# Side-chain edits in a minibinder against PduH

The target was the PduH protein from Actinomycetes, possibly a single domain of it: MDREPHSGRAAESGPGPTGRNRPAVVVLCRPGNLHCLRELGAGMEEEGVPFRTEDATGGSAVELAFAAAQASNLDVGVGVDDAGSVCVHHAKLPPDMPALAGRAADARTLGHNAARLVVGIPFKDAPVRTGQ

The starting design was a 76-residue minibinder: PGLIERLSEVAKLGDKREQVEAIMRILREARARGENLEVYMNPNLAPSVEARQVYLFLSKFFSDEQIRRLGRELAN

Folding the sequences together gives this model.
């Protein structure tokens, strides 16, 4: 969550240089998810992919992830709801078919995989037991 | 190695024309092995994470319509 609450809305067209035109994975996150956001960010930072986080007041994780993907110059979005669900989405997928879904407990790996979706390389191992 | 792993090696090439050529070779080889590629070309039929990954990978090079047409042609 951004720490700059203003009476004004987020300024996409503010004067001077803006960071909003920079390529970034967008994360839309419901309240109460500080640890999840930190882990998601760590995953994307470890892959070297830029991201930004914005607050969300409603919506499911899938809906948030798709909206985030639409807002992202990298076409990739992450949605976090208030029930521990996390979705990674892409602007080219059908809205109800996220690229990946998981739980906040797996947020670091989901952050890695959001970044890997941007780059187009295989996802890191999910917490899936060997021997399948 | 799986399909997405093989395709991802192609993405490391710096030349888009070489990438497209390599992608088509990989897809034709998979078809020759008897794989049904349609599940990779249509996200509404994609039951797995790998299938969606393959679709998204292909969408970097082809339009959605081209991908669906390739899926139909390669499945038959």
């Amino acid at each position: 969550m951004d720490r700059e609450p203003h009476s004004g809305r987020a300024a996409e067209s503010g004067p001077g240089p803006t960071g909003r035109n920079r390529p970034a994975v967008v994360v839309l996150c419901r309240p109460g998810n500080l640890h999840c956001l930190r882990e998601l960010g760590a995953g994307m930072e470890e892959e070297g992919v830029p991201f930004r986080t914005e607050d969300a007041t409603g919506g499911s994780a899938v809906e948030l992830a798709f909206a985030a993907a639409q807002a992202s110059n990298l076409d990739v979005g992450v949605g976090v709801d208030d029930a521990g669900s996390v979705c990674v989405h892409h602007a080219k997928l059908p809205p109800d078919m996220p690229a990946l879904a998981g739980r906040a407990a797996d947020a670091r790996t989901l952050g890695h995989n959001a970044a890997r979706l941007v780059v187009g390389i295989p996802f890191k191992d999910a917490p899936v037991r060997t021997g399948q | 190695p799986g399909l997405i792993e093989r395709l991802s090696e192609v993405a490391k090439l710096g030349d888009k024309r070489e990438q497209v050529e390599a992608i088509m070779r990989i897809l034709r080889e998979a078809r020759a092995r008897g794989e049904n590629l349609e599940v990779y070309m249509n996200p509404n039929l994609a039951p797995s994470v790998e299938a969606r990954q393959v679709y998204l990978f292909l969408s970097k090079f082809f339009s959605d319509e081209q991908i669906r047409r390739l899926g139909r042609e390669l499945a038959n």

The site on PduH had two adjoining parts. One ran from His90 to Leu100, with strand residues flanking a loop that carried Lys92, Leu93, Pro94, Met97 and Pro98. The other comprised a helix end, Leu117 to Val119, and the following loop, Gly120 to Phe123. The binder laid its fourth helix across this largely nonpolar surface, with its Arg52 and Lys60 hydrogen bonding to the target backbone. Every structure here was predicted and every outcome inferred from those predictions; nothing was measured.

## 1. Serine 8 to glutamate

Ser8, in the binder's first helix, only grazed target Gly120, Ile121 and Pro122. Changing it to glutamate was a large predicted loss, and the starting design remained the incumbent. The mutant could not be placed reliably on the target. A longer, charged side chain probably fitted poorly beside a nonpolar loop.

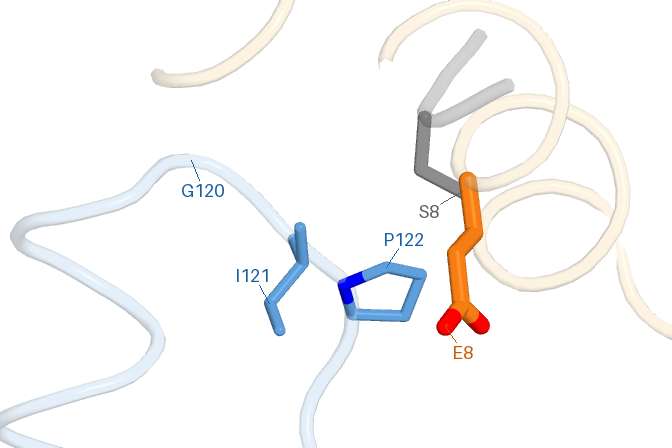
Serine 8 (gray) to glutamate (orange), with target Gly120, Ile121 and Pro122 in blue. Only one of the repeated predictions is pictured each time, with dashes for its possible hydrogen bonds; only those that persist from model to model count as bonds in the text.

## 2. Alanine 11 to arginine

A turn along the same helix, Ala11 had no consistent contact with PduH. Arginine here was expected to help, and this mutant became the incumbent. Arg11 lay against target Val119 and hydrogen bonded to its backbone. Helix ends often leave carbonyl oxygens exposed, and a long donor could plausibly reach one that alanine could not.

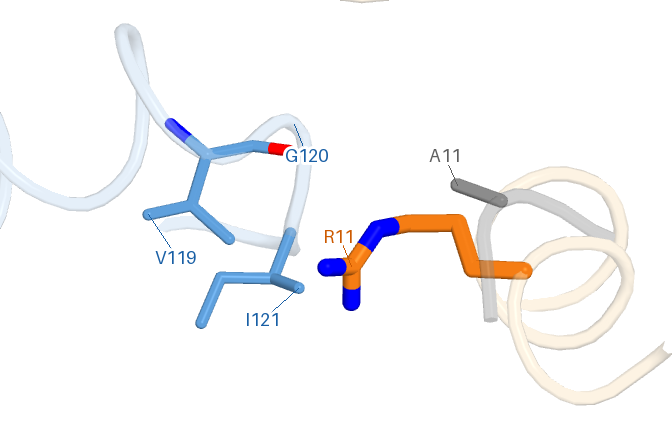
Alanine 11 to arginine, beside target Val119, Gly120 and Ile121.

## 3. Asparagine 44 to valine

Asn44, in a binder loop, brushed target Pro94 and Met97. Valine left predicted binding essentially unchanged and was not kept. It made the same marginal contacts, so the position probably lay too far out for a nonpolar side chain to bury much surface.

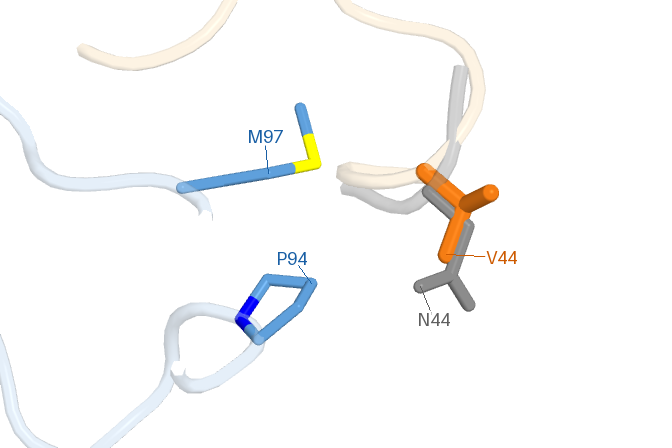
Asparagine 44 to valine, near target Pro94 and Met97.

## 4. Serine 8 to glutamate, alongside Arg11

The glutamate edit recurred on the incumbent carrying Arg11, where Ser8 rested against target Pro122. The modelled interface deteriorated sharply, and serine stayed. Again no dependable bound arrangement emerged, suggesting that the nearby arginine could not offset glutamate's size or charge.

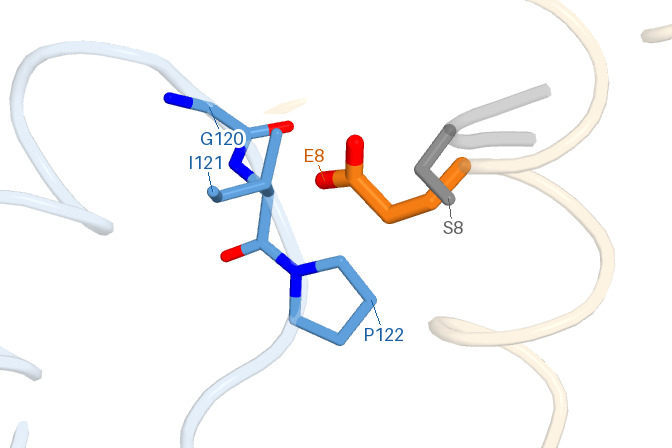
Serine 8 to glutamate, facing target Gly120, Ile121 and Pro122.

## 5. Phenylalanine 57 to glutamine

Phe57, in the binder's fourth helix, made only glancing contact with target Gly120. Glutamine was predicted to be harmless but no better, so the incumbent stood. Gln57 sat against Gly120 and hydrogen bonded to its backbone, while binder Leu56 lost contact with target Leu117. The two changes may have cancelled.

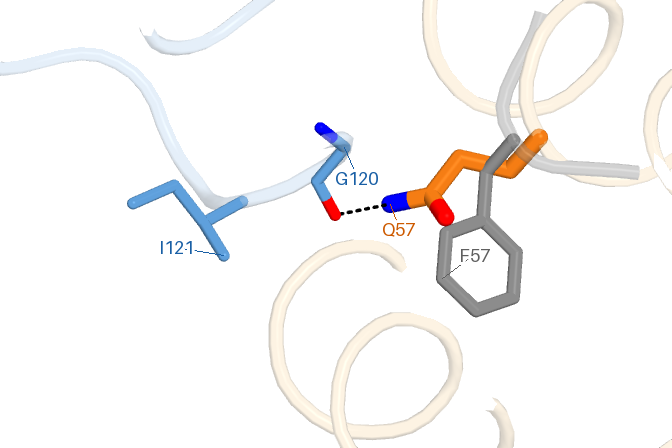
Phenylalanine 57 to glutamine, with target Gly120 and Ile121.

## 6. Serine 8 to phenylalanine

This mutant put an aromatic ring where binder Ser8 met target Pro122. By the model it was less likely to bind, and it was dropped. Phe8 touched target Gly120, Ile121 and Pro122, and binder Arg11 gained a hydrogen bond to the Gly120 backbone, but binder Leu56 parted from target Leu117. Together with glutamate, this suggested that bulk at position 8 disturbed the binder's seating, even when it added contacts.

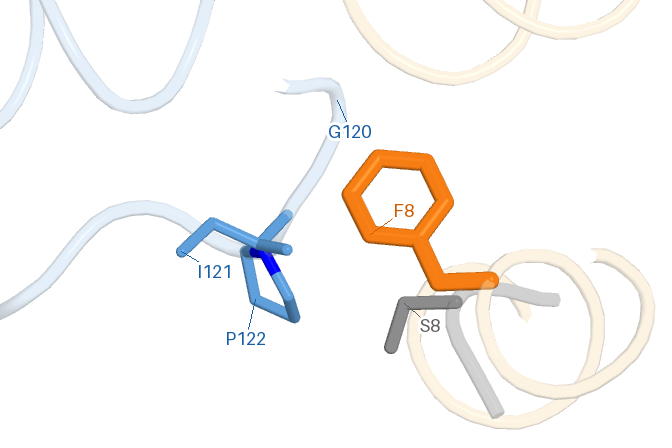
Serine 8 to phenylalanine, beside target Gly120, Ile121 and Pro122.

## 7. Asparagine 44 to aspartate

Binder Asn44, still at the fringe of target Pro94 and Met97, was exchanged for its negatively charged counterpart. The prediction hardly moved, and asparagine was retained. Asp44 merely skimmed Pro94. With valine and aspartate both tolerated, this side chain seemed to contribute little.

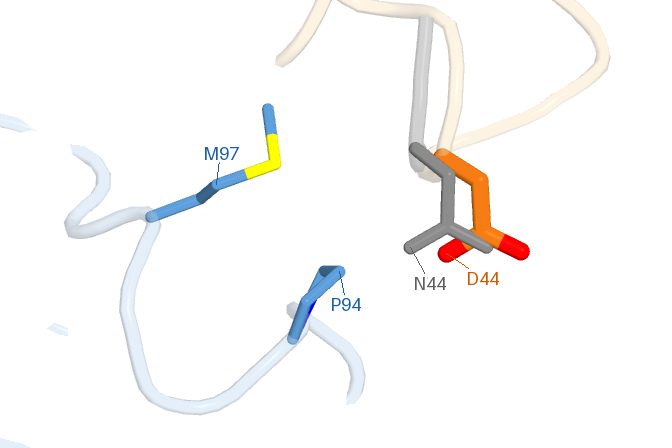
Asparagine 44 to aspartate, near target Pro94 and Met97.

## 8. Valine 49 to tyrosine and arginine 52 to tryptophan

Both edits fell in the binder's fourth helix. Val49 had nestled against target Leu100 and Phe123, while Arg52 ran along target Leu93 and Met97 and hydrogen bonded to the Pro98 backbone. The pair was expected to hurt badly and was discarded. No trustworthy complex was obtained. The rings may have crowded the interface, or the bond to Pro98 may have been missed, but neither edit could be blamed individually.

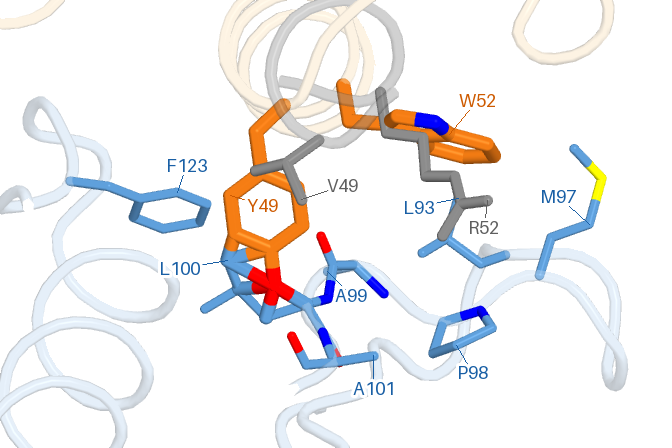
Valine 49 to tyrosine and arginine 52 to tryptophan, with target Leu93, Met97, Pro98, Leu100 and Phe123.

## 9. Glutamine 53 to phenylalanine

Gln53, also in the fourth helix, leaned on target Phe123. Replacing it with phenylalanine brought a predicted loss, so glutamine stayed. The ring kept that contact and also reached target Gly120 and Ile121, so the contacts alone did not explain the result. Perhaps it covered polar backbone groups that an amide could satisfy.

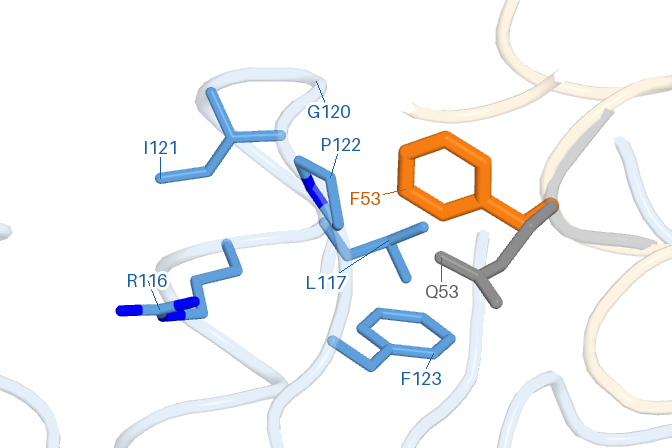
Glutamine 53 to phenylalanine, among target Leu117, Gly120, Ile121 and Phe123.

## 10. Valine 49 to isoleucine

Binder Val49, against target Leu100 and Phe123, grew by one carbon. The modelled interface was about as good as before, and the edit was not carried forward. Ile49 had the same partners, suggesting that either branched aliphatic residue covered this patch adequately.

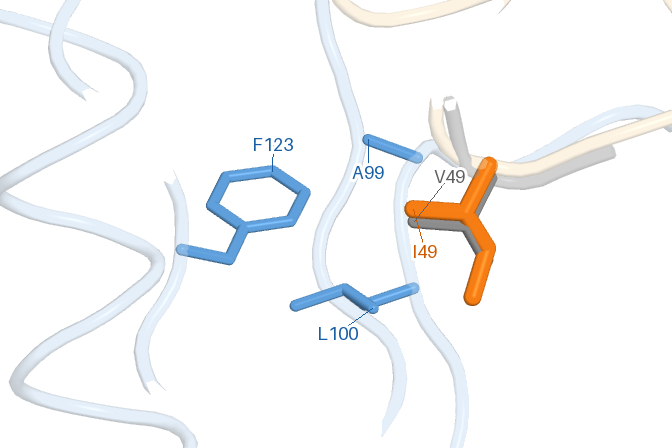
Valine 49 to isoleucine, beside target Ala99, Leu100 and Phe123.

## 11. Isoleucine 67 to leucine

Ile67 lay in the binder's fifth helix, without any persistent target contact. Leucine was predicted to be helpful and joined Arg11 in the incumbent. Leu67 also stayed off the interface, although binder Arg11 now touched target Gly120. A shift in the binder's own helix packing was possible, but no direct contact accounted for the gain.

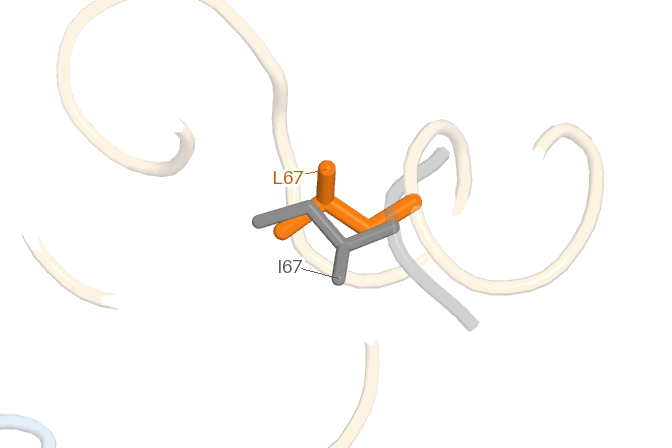
Isoleucine 67 to leucine, with no target residue near enough to show.

## 12. Arginine 11 to tyrosine

Binder Arg11 hydrogen bonded to the backbone of target Val119 and lay against Val119 and Gly120. With tyrosine, the mutant was about as likely to bind, by the model, and arginine remained. Tyr11 preserved the hydrogen bond while resting on target Gly120 and Ile121. Reach and a donor group therefore seemed to matter more than positive charge.

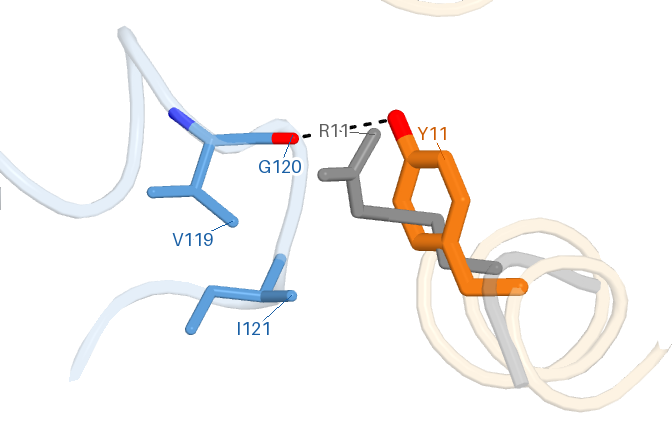
Arginine 11 to tyrosine, with target Val119, Gly120 and Ile121.

## 13. Leucine 56 to tyrosine

Leu56, in the binder's fourth helix, bridged both parts of the site, touching target His90, Leu93 and Leu117. Tyrosine caused a severe predicted loss, leaving the incumbent in place. The mutant had no convincing position on PduH. Most likely a space suited to leucine could not accept a longer, rigid ring with a polar tip.

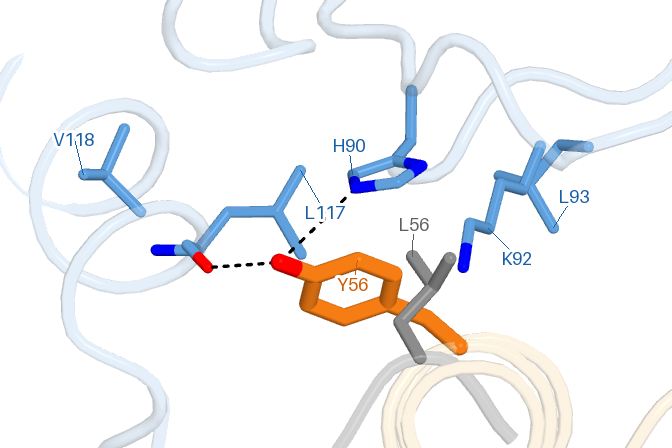
Leucine 56 to tyrosine, among target His90, Lys92, Leu93, Leu117 and Val118.

## 14. Arginine 52 to lysine and lysine 60 to arginine

Binder Arg52 had contacted target Leu93 and Met97 and hydrogen bonded to the Pro98 backbone, while binder Lys60 bonded to the backbone of target Val118. With the residues swapped, the modelled interface improved, and both edits entered the incumbent. Lys52 kept Leu93 and the Pro98 bond but gave up Met97. Arg60 bonded to the backbones of both Val118 and Val119. Its broad guanidinium group plausibly suited the target's helix end, though neither edit was tested alone.

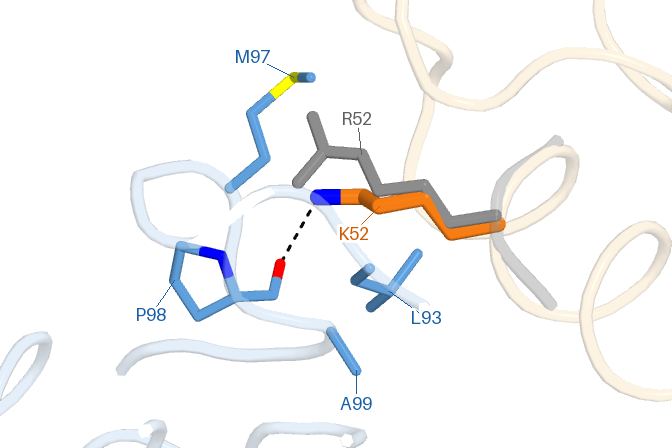
Arginine 52 to lysine, with target Leu93, Met97, Pro98 and Ala99.

## 15. Serine 8 to phenylalanine and arginine 11 to valine

In the incumbent, Ser8 touched target Ile121 and Pro122, and Arg11 lay on target Val119 and Ile121 while bonding to the Val119 backbone. The double mutant was far less likely to bind, by the model, and was set aside. Phe8 spread over Gly120, Ile121 and Pro122, Val11 found no lasting contact, and binder Glu5 lost its contact with Pro122. Phenylalanine had already been unfavorable in an earlier incumbent, and losing the hydrogen bond probably compounded its effect.

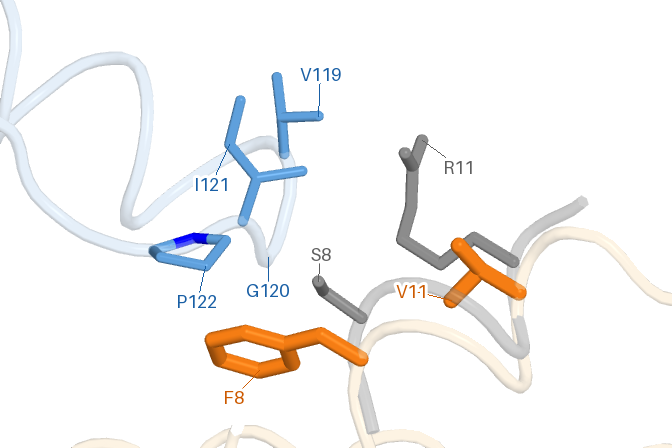
Serine 8 to phenylalanine and arginine 11 to valine, along target Val119 to Pro122.

## 16. Arginine 11 to proline

Here only binder Arg11 was replaced, with its bond to target Val119 and its contacts with Val119 and Ile121. Proline was predicted to be harmful, and the incumbent was unchanged. Pro11 did not consistently engage PduH. Like alanine and valine, it lacked a long donor side chain, and it may also have strained the helix.

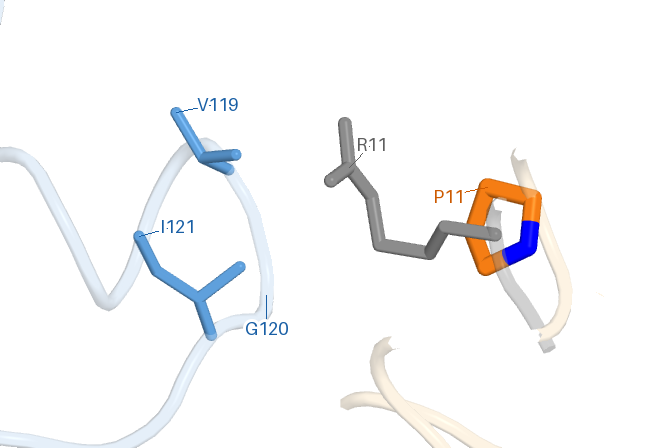
Arginine 11 to proline, near target Val119, Gly120 and Ile121.

## The resulting design

The best design in the series was mutant 14, which combined alanine 11 to arginine, arginine 52 to lysine, lysine 60 to arginine and isoleucine 67 to leucine. Its interface was confidently modelled, and it represented a large predicted gain over the start.

Its sequence was: PGLIERLSEVRKLGDKREQVEAIMRILREARARGENLEVYMNPNLAPSVEAKQVYLFLSRFFSDEQLRRLGRELAN

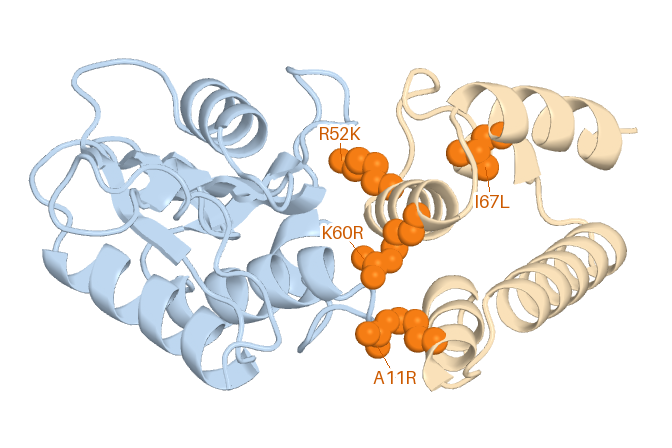
The whole complex, with PduH pale blue, the binder pale orange and side chains differing from the start as orange spheres.

## What PduH wants from a binder

The predictions favored a compact nonpolar center flanked by hydrogen bonds to the target backbone. The binder's fourth helix supplied that center: Leu56 against target His90, Leu93 and Leu117, valine or isoleucine at 49 against target Leu100 and Phe123, and Tyr55, never varied, against target Lys92 and Leu93.

Around it, the models favored long polar side chains. Arginine or tyrosine at binder position 11 reached target Val119. Binder Lys52 and Arg60, favored as a pair, engaged target Pro98 and the helix end at Val118 and Val119, respectively. Binder Gln53 bonded to the backbone of target Phe123 in the best design. Small serine was preferred at position 8, and leucine at 67 apparently helped indirectly, while positions 44 and 57 tolerated the edits tried.

The predictions argued against glutamate or phenylalanine at 8, short nonpolar residues at 11, phenylalanine at 53, tyrosine at 56, and large aromatics at 49 and 52 together. On this surface, they favored a close fit and well-placed donors over added bulk.